The target is the ExoP galactose-binding-like domain-containing protein from Paraglaciecola, possibly a single domain of it.

Target sequence: MELVLTLRINKAPNKHVELSMECNWDWQCRSTIPLKSMLKGLPQNEWLNVPVPVKCFDDGNFDLSKVTTPFILYTGGRMDIDIRSISLITLPEGAFGC

Starting nanobody, numbered sequentially along the chain: DVQLVESGGGLVNPGGSLRLSCAASGRTFSTYSAGWFRQAPGKEREFVVAISSDGVTVDAVSLEGRFTISRDNAKNTVYLQINSLRPEDTAVYYCASGPDFSFGIRLKPDPNYYWGQGTLVTVSS

In silico complex, binder last:
């Protein structure tokens, strides 16, 4: 299962970027992964389908069966990203990464 | 020195399929990102699809999922599968390798992009 972000990068981030999920309607049930390197490595000014494997959020304490907030994006600096859609899907070849 | 060599281009009918190959030397696709770009006559080069060192694939939305990248690490080769070909897919297709964009352990990337010479795909109208 993957979180697919349909996005366009207009200006790549200059500082850290975090993508988080929360579970169980509880802000203390949160898992976070870094995105800066990914966003800096992708083409700019193109609409892209970016898959994020949901297993990347399994830190041993996060309950993937009870996700209540699938998308929280934070940066400590500047970036300019357009987001068209956010979807949970299963890709044909399965989840890669992490 | 890094060299990328594309092959598999040719003339195809609309609705057909084609698989392009890109073999690398001087760099291993298992440690760097690889991707495909294309350039139609009189147009700017556009992004098609890329794969990270740990297998994350990113594609351009405008291509409607008709383009799939895969990698064979044993042959140090990436492939582009093109399905449901349309006349507007006629272009020179370029293999490229550049900075890795994986979510996992970040390897020490070469910041430069390397490009192949391209292979022509022609879709008859």
């Amino acid at each position: 299962m993957e979180l697919v972000l349909t996005l366009r990068i207009n200006k790549a981030p200059n500082k850290h970027v975090e993508l988080s999920m929360e579970c169980n309607w509880d802000w203390q049930c949160r898992s976070t992964i870094p995105l800066k390197s990914m966003l800096k490595g992708l083409p700019q000014n193109e609409w892209l389908n970016v898959p994020v494997p949901v297993k990347c959020f399994d830190d041993g304490n996060f309950d993937l069966s009870k996700v209540t907030t699938p998308f929280i994006l934070y940066t400590g600096g500047r970036m300019d990203i357009d987001i068209r859609s956010i979807s949970l899907i299963t890709l044909p070849e399965g989840a890669f990464g992490c | 020195d890094v060299q990328l060599v594309e092959s598999g281009g040719g003339l195809v009918n609309p609705g057909g399929s084609l698989r392009l190959s890109c073999a690398a030397s001087g760099r291993t696709f298992s440690t760097y990102s690889a991707g495909w770009f294309r350039q139609a006559p009189g147009k700017e080069r556009e992004f098609v699809v890329a794969i990270s060192s740990d297998g994350v694939t990113v594609d351009a939305v405008s291509l409607e999922g008709r383009f799939t990248i895969s990698r064979d690490n044993a042959k140090n080769t990436v492939y582009l599968q093109i399905n449901s070909l349309r006349p507007e897919d006629t272009a020179v297709y370029y293999c490229a390798s550049g900075p890795d964009f994986s979510f996992g352990i970040r390897l020490k990337p070469d910041p430069n992009y390397y490009w192949g010479q391209g292979t022509l795909v022609t879709v008859s109208s």

All structures and outcomes here are computed, and no statement about binding has been tested by experiment.

## Mutant 1: D54T+L107F

D54T+L107F is predicted to bind more tightly than the starting nanobody. In CDR2, D54 lies against the target's G97 and shares a backbone hydrogen bond with it; the uncharged threonine keeps the contact without the bond. Position 107, in CDR3, makes no lasting contact as either residue. The contacts do not explain the gain, and neither substitution can be credited alone. Both enter the running best.

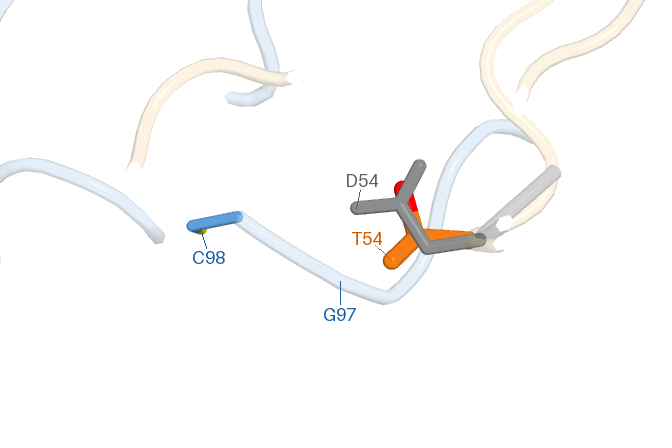
D54T near target residues G97 and C98, with the old side chain gray, the new one orange and the target's residues blue. Only one of the repeated predictions is pictured each time, with dashes for its possible hydrogen bonds; the discussion ignores those that don't recur across predictions.

## Mutant 2: G104W+R106F

With G104W+R106F, predicted affinity falls sharply. In the running best, G104 of CDR3 only grazes the target's P34 and C98, and R106 grazes its S37. The mutant has no reliable modelled pose. Tryptophan may overcrowd a site suited to glycine, or the loop may need its arginine; the effects cannot be separated.

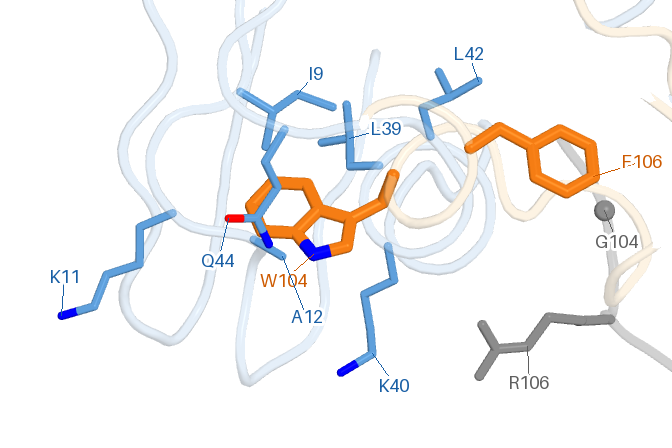
G104W+R106F laid onto the earlier pose, with target residues I9, K11, A12, L39, K40, L42 and Q44.

## Mutant 3: T57L

T57L is predicted to weaken binding greatly. This CDR2 threonine only brushes the target's N49 and P51, yet with leucine the nanobody finds no dependable placement. Such slight contacts explain little. Threonine's β-branched shape may support the extended backbone that positions its neighbours.

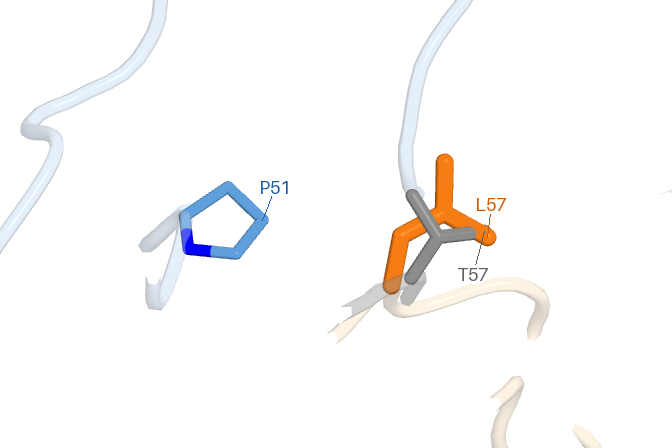
T57L laid onto the earlier pose, beside target residue P51.

## Mutant 4: F103W

The F103W mutant is predicted to bind more weakly. F103 of CDR3 nestles among the target's I33, L35, M38, P51, V52, P53 and C98, and forms a backbone hydrogen bond with C98. Tryptophan keeps I33, L35, M38 and V52 but loses both prolines and C98, while the binder's T54 leaves the target's G97. The larger ring system seems to fit this hydrophobic pocket less well.

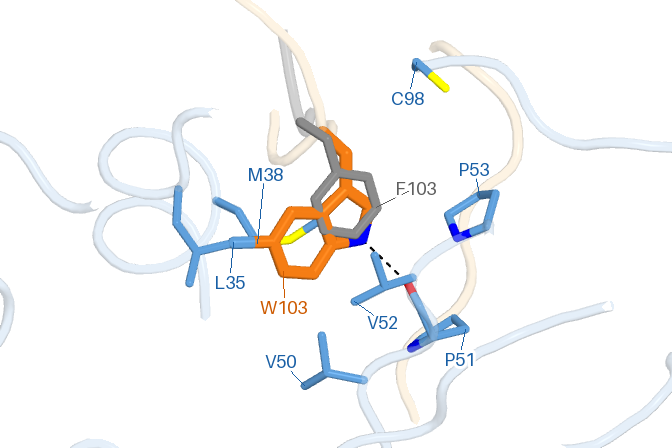
F103W among target residues L35, M38, V50, P51, V52, P53 and C98.

## Mutant 5: V58S

Predicted affinity falls steeply with V58S. The CDR2 valine rests on a nonpolar patch formed by the target's L42, L48 and V50, and the serine mutant yields no trustworthy pose. A small polar side chain probably covers too little of this patch, which offers its hydroxyl no obvious partner.

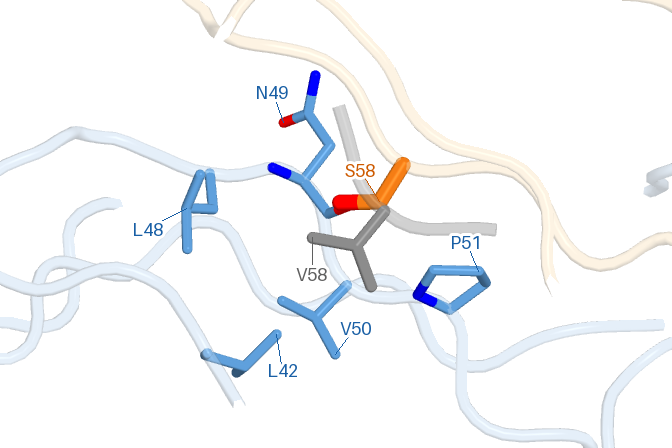
V58S with target residues L42, L48, N49, V50 and P51.

## Mutant 6: G55D

G55D is predicted to bind much more weakly. G55 of CDR2 has no persistent contact with the target, so no lost interaction accounts for the mutant's uncertain placement. The loop may need a backbone conformation that glycine adopts easily, or may tolerate a negative charge poorly here.

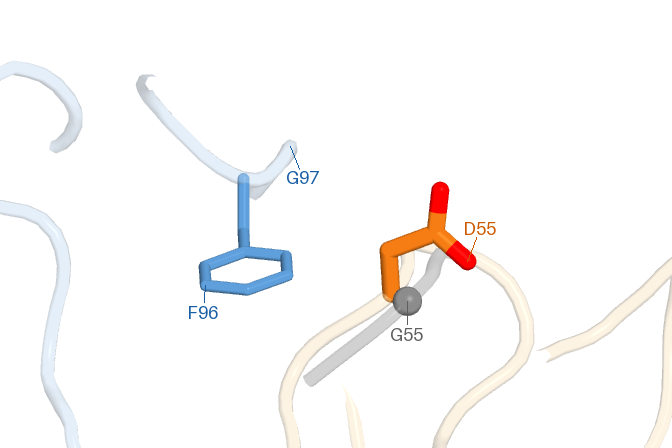
G55D near target residues F96 and G97.

## Mutant 7: F103Y

F103Y is predicted to strengthen binding. Tyrosine retains the ring contacts with the target's I33, L35, M38, P51, V52 and P53, along with the backbone bond to C98, though its packing against C98 lapses. It also gains a hydrogen bond to the backbone of P51. The likely benefit is that a ring of the same shape now carries a hydroxyl within reach of a polar partner. Y103 joins the running best.

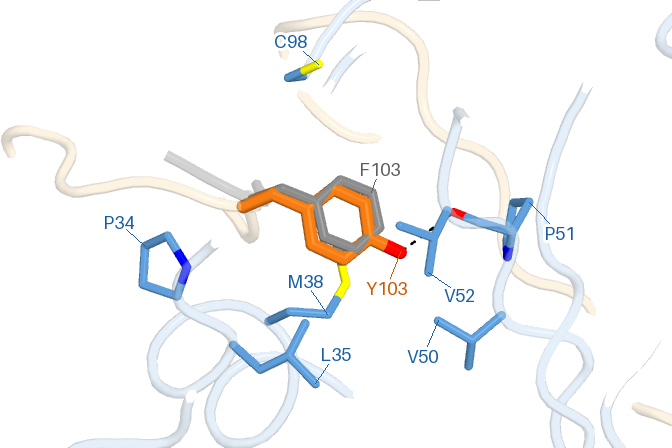
F103Y among target residues P34, L35, M38, V50, P51, V52 and C98.

## Mutant 8: V56T

With V56T, predicted affinity falls. Valine and threonine both touch the target's P51 from CDR2, but other contacts loosen. The binder's T54 loses its packing on the target's C98 and a backbone bond to G97, present again in the running best, and Y103 loses its backbone bond to C98. Exchanging a methyl for a hydroxyl may unsettle the hold on the target's C-terminal end.

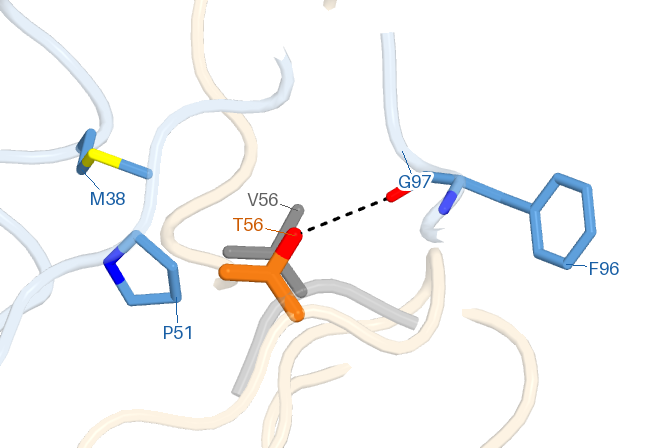
V56T with target residues M38, P51, F96 and G97.

## Mutant 9: S53G

S53G is predicted to weaken binding markedly. Neither residue at this CDR2 position holds a contact with the target. Even so, the binder's T54 comes away from the target's C98, and Y103 loses both its contact with P53 and its backbone bond to C98. Serine presumably braces the loop in a way that the more flexible glycine cannot.

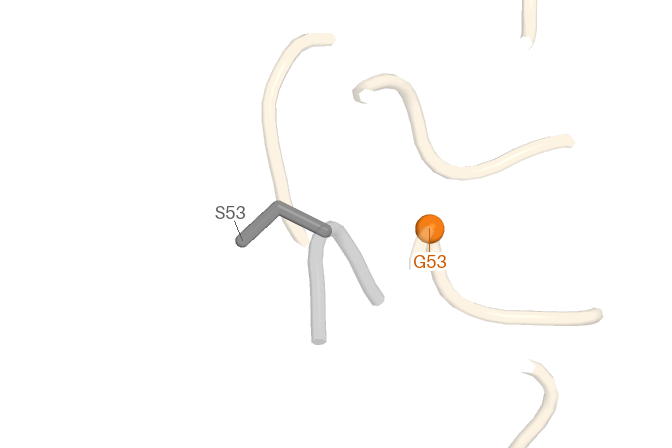
S53G, with no target residue close enough to be drawn.

## Mutant 10: Y103R

The Y103R mutant is predicted to bind far more weakly. Tyrosine fills the pocket around the target's L35, M38 and V52, whereas arginine leaves the complex without a credible pose. A flexible, charged side chain is probably a poor substitute for a flat ring between nonpolar walls.

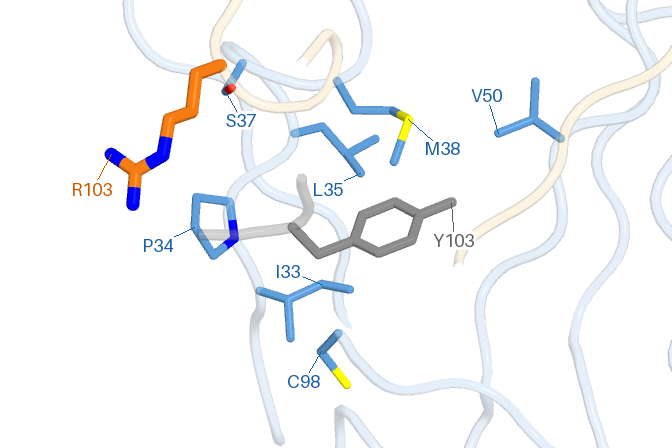
Y103R laid onto the earlier pose, with target residues I33, P34, L35, S37, M38, V50 and C98.

## Mutant 11: S102T

S102T leaves predicted affinity about the same. S102 of CDR3 skims the target's P34, S37, M38 and C98, while threonine makes backbone-mediated hydrogen bonds with the helical residues S37 and M38. These bring no clear gain, perhaps because they merely replace bonds to water. The running best keeps serine.

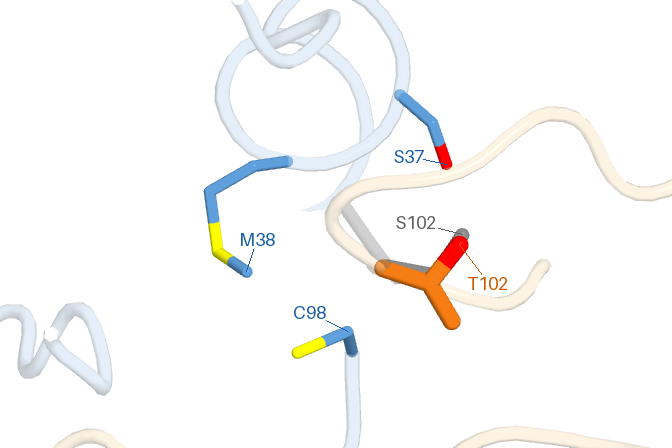
S102T beside target residues S37, M38 and C98.

## Mutant 12: F101V

Predicted affinity falls a long way with F101V. The CDR3 phenylalanine lies against the target's M38 and L42, and with valine no convincing pose emerges. Valine is also hydrophobic, so the likely shortfall is in reach and in the broad face that a ring presents.

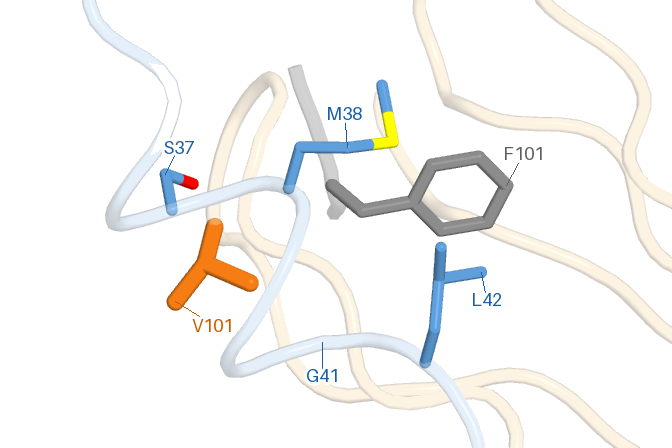
F101V laid onto the earlier pose, with target residues S37, M38, G41 and L42.

## Mutant 13: V56I

V56I is predicted to bind more tightly. Valine reaches only the target's P51, while isoleucine also meets M38 and C98. The extra carbon appears to fill nonpolar space beside the pocket that holds the binder's Y103, without the polarity that threonine introduces. I56 is carried into the running best.

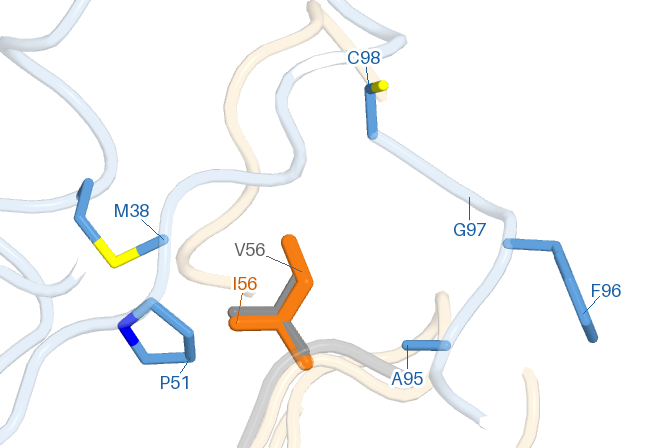
V56I with target residues M38, P51, A95, F96, G97 and C98.

## Mutant 14: Y103N

Y103N is predicted to weaken binding severely. Asparagine gives up tyrosine's pocket contacts and its hydrogen bonds to the target's P51 and C98, and merely grazes S37. The binder's F101 gains a backbone bond with the target's M38, which evidently does not make up for the vacated pocket.

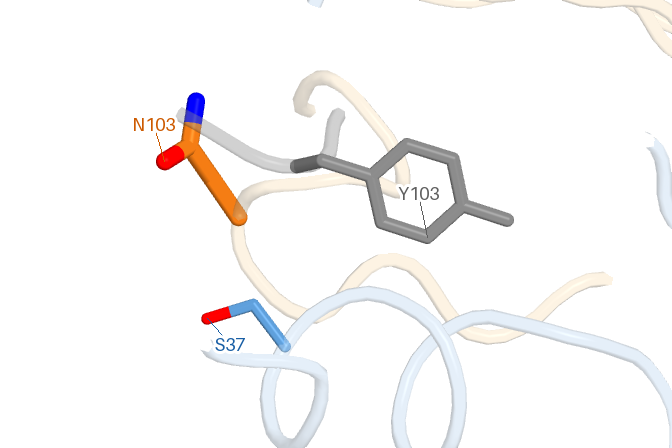
Y103N near target residue S37, with the old binder laid onto the new pose.

## Mutant 15: I56L

Predicted binding is essentially unchanged by I56L. Leucine keeps the target's P51 and trades M38 and C98 for P53. The position seems to accept either branching pattern in a nonpolar side chain of this size. Isoleucine stays in the running best.

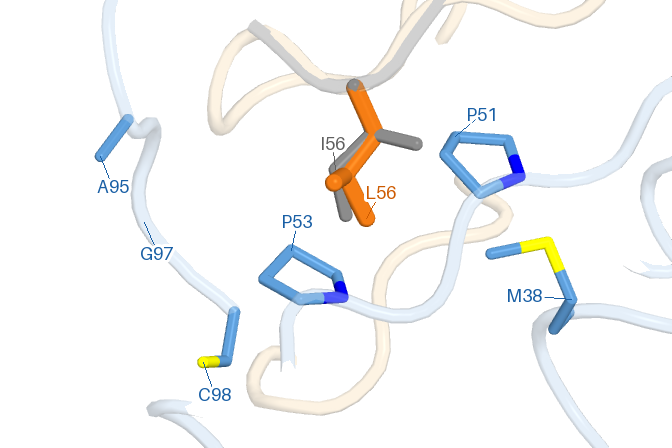
I56L with target residues M38, P51, P53, A95, G97 and C98.

## Mutant 16: Y103S

Y103S is predicted to bind more weakly. Serine loses the pocket contacts and both the P51 and C98 bonds, only brushing the target's S37, while the binder's I56 shifts from the target's M38 to P53. A hydroxyl apparently helps here only with a ring to position it. The contacts do not show why serine costs less than asparagine.

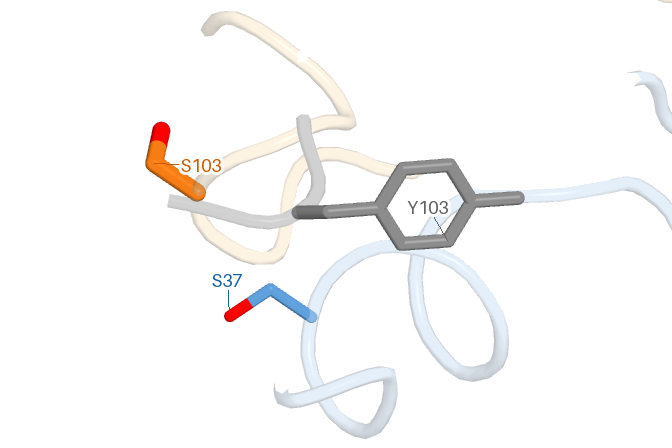
Y103S near target residue S37, with the old binder laid onto the new pose.

## The final design

The best design overall is mutant 13, carrying D54T+V56I+F103Y+L107F. It is predicted to bind much more tightly than the starting nanobody, and its modelled interface is of moderate confidence.

Final sequence: DVQLVESGGGLVNPGGSLRLSCAASGRTFSTYSAGWFRQAPGKEREFVVAISSTGITVDAVSLEGRFTISRDNAKNTVYLQINSLRPEDTAVYYCASGPDFSYGIRFKPDPNYYWGQGTLVTVSS

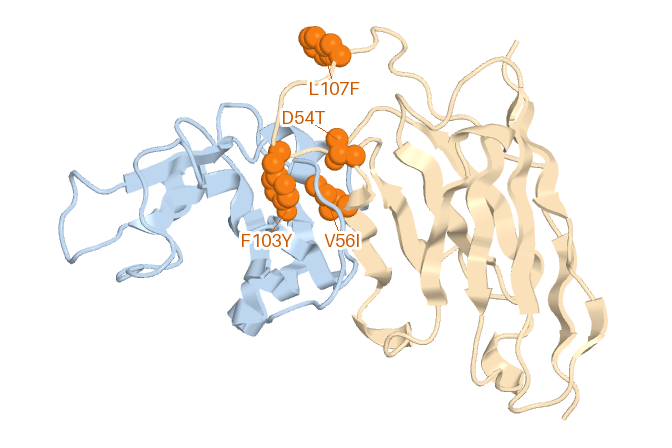
The final complex, with the target pale blue, the binder pale orange and the side chains that differ from the start as orange spheres.

The predictions favor a binder that covers the target's nonpolar surface with closely fitted side chains. Position 103 does best with a single aromatic ring in the pocket lined by the target's I33, L35, M38, P51, V52 and P53, especially tyrosine, which also bonds to the P51 backbone. The favored supporting residues are phenylalanine at 101 against the target's M38 and L42, valine at 58 on its L42, L48 and V50, and isoleucine or leucine at 56 against its P51.

Hydrogen bonds complete the modelled interface. The binder's Y103 and G104 bond to the backbone of the target's C98, beside which T54 packs. The binder's D59 and framework V61 pair with the target's strand at N49 and W47, and framework F47 rests on the target's P43, E46 and L48, though these three binder positions remain untested.

The predictions argue against tryptophan, arginine or small polar residues at 103, a shortened side chain at 101, polar replacements at 56 or 58, and paired aromatics at 104 and 106. They also favor keeping the binder's S53, G55 and T57, which make little or no contact yet may shape CDR2 for this surface.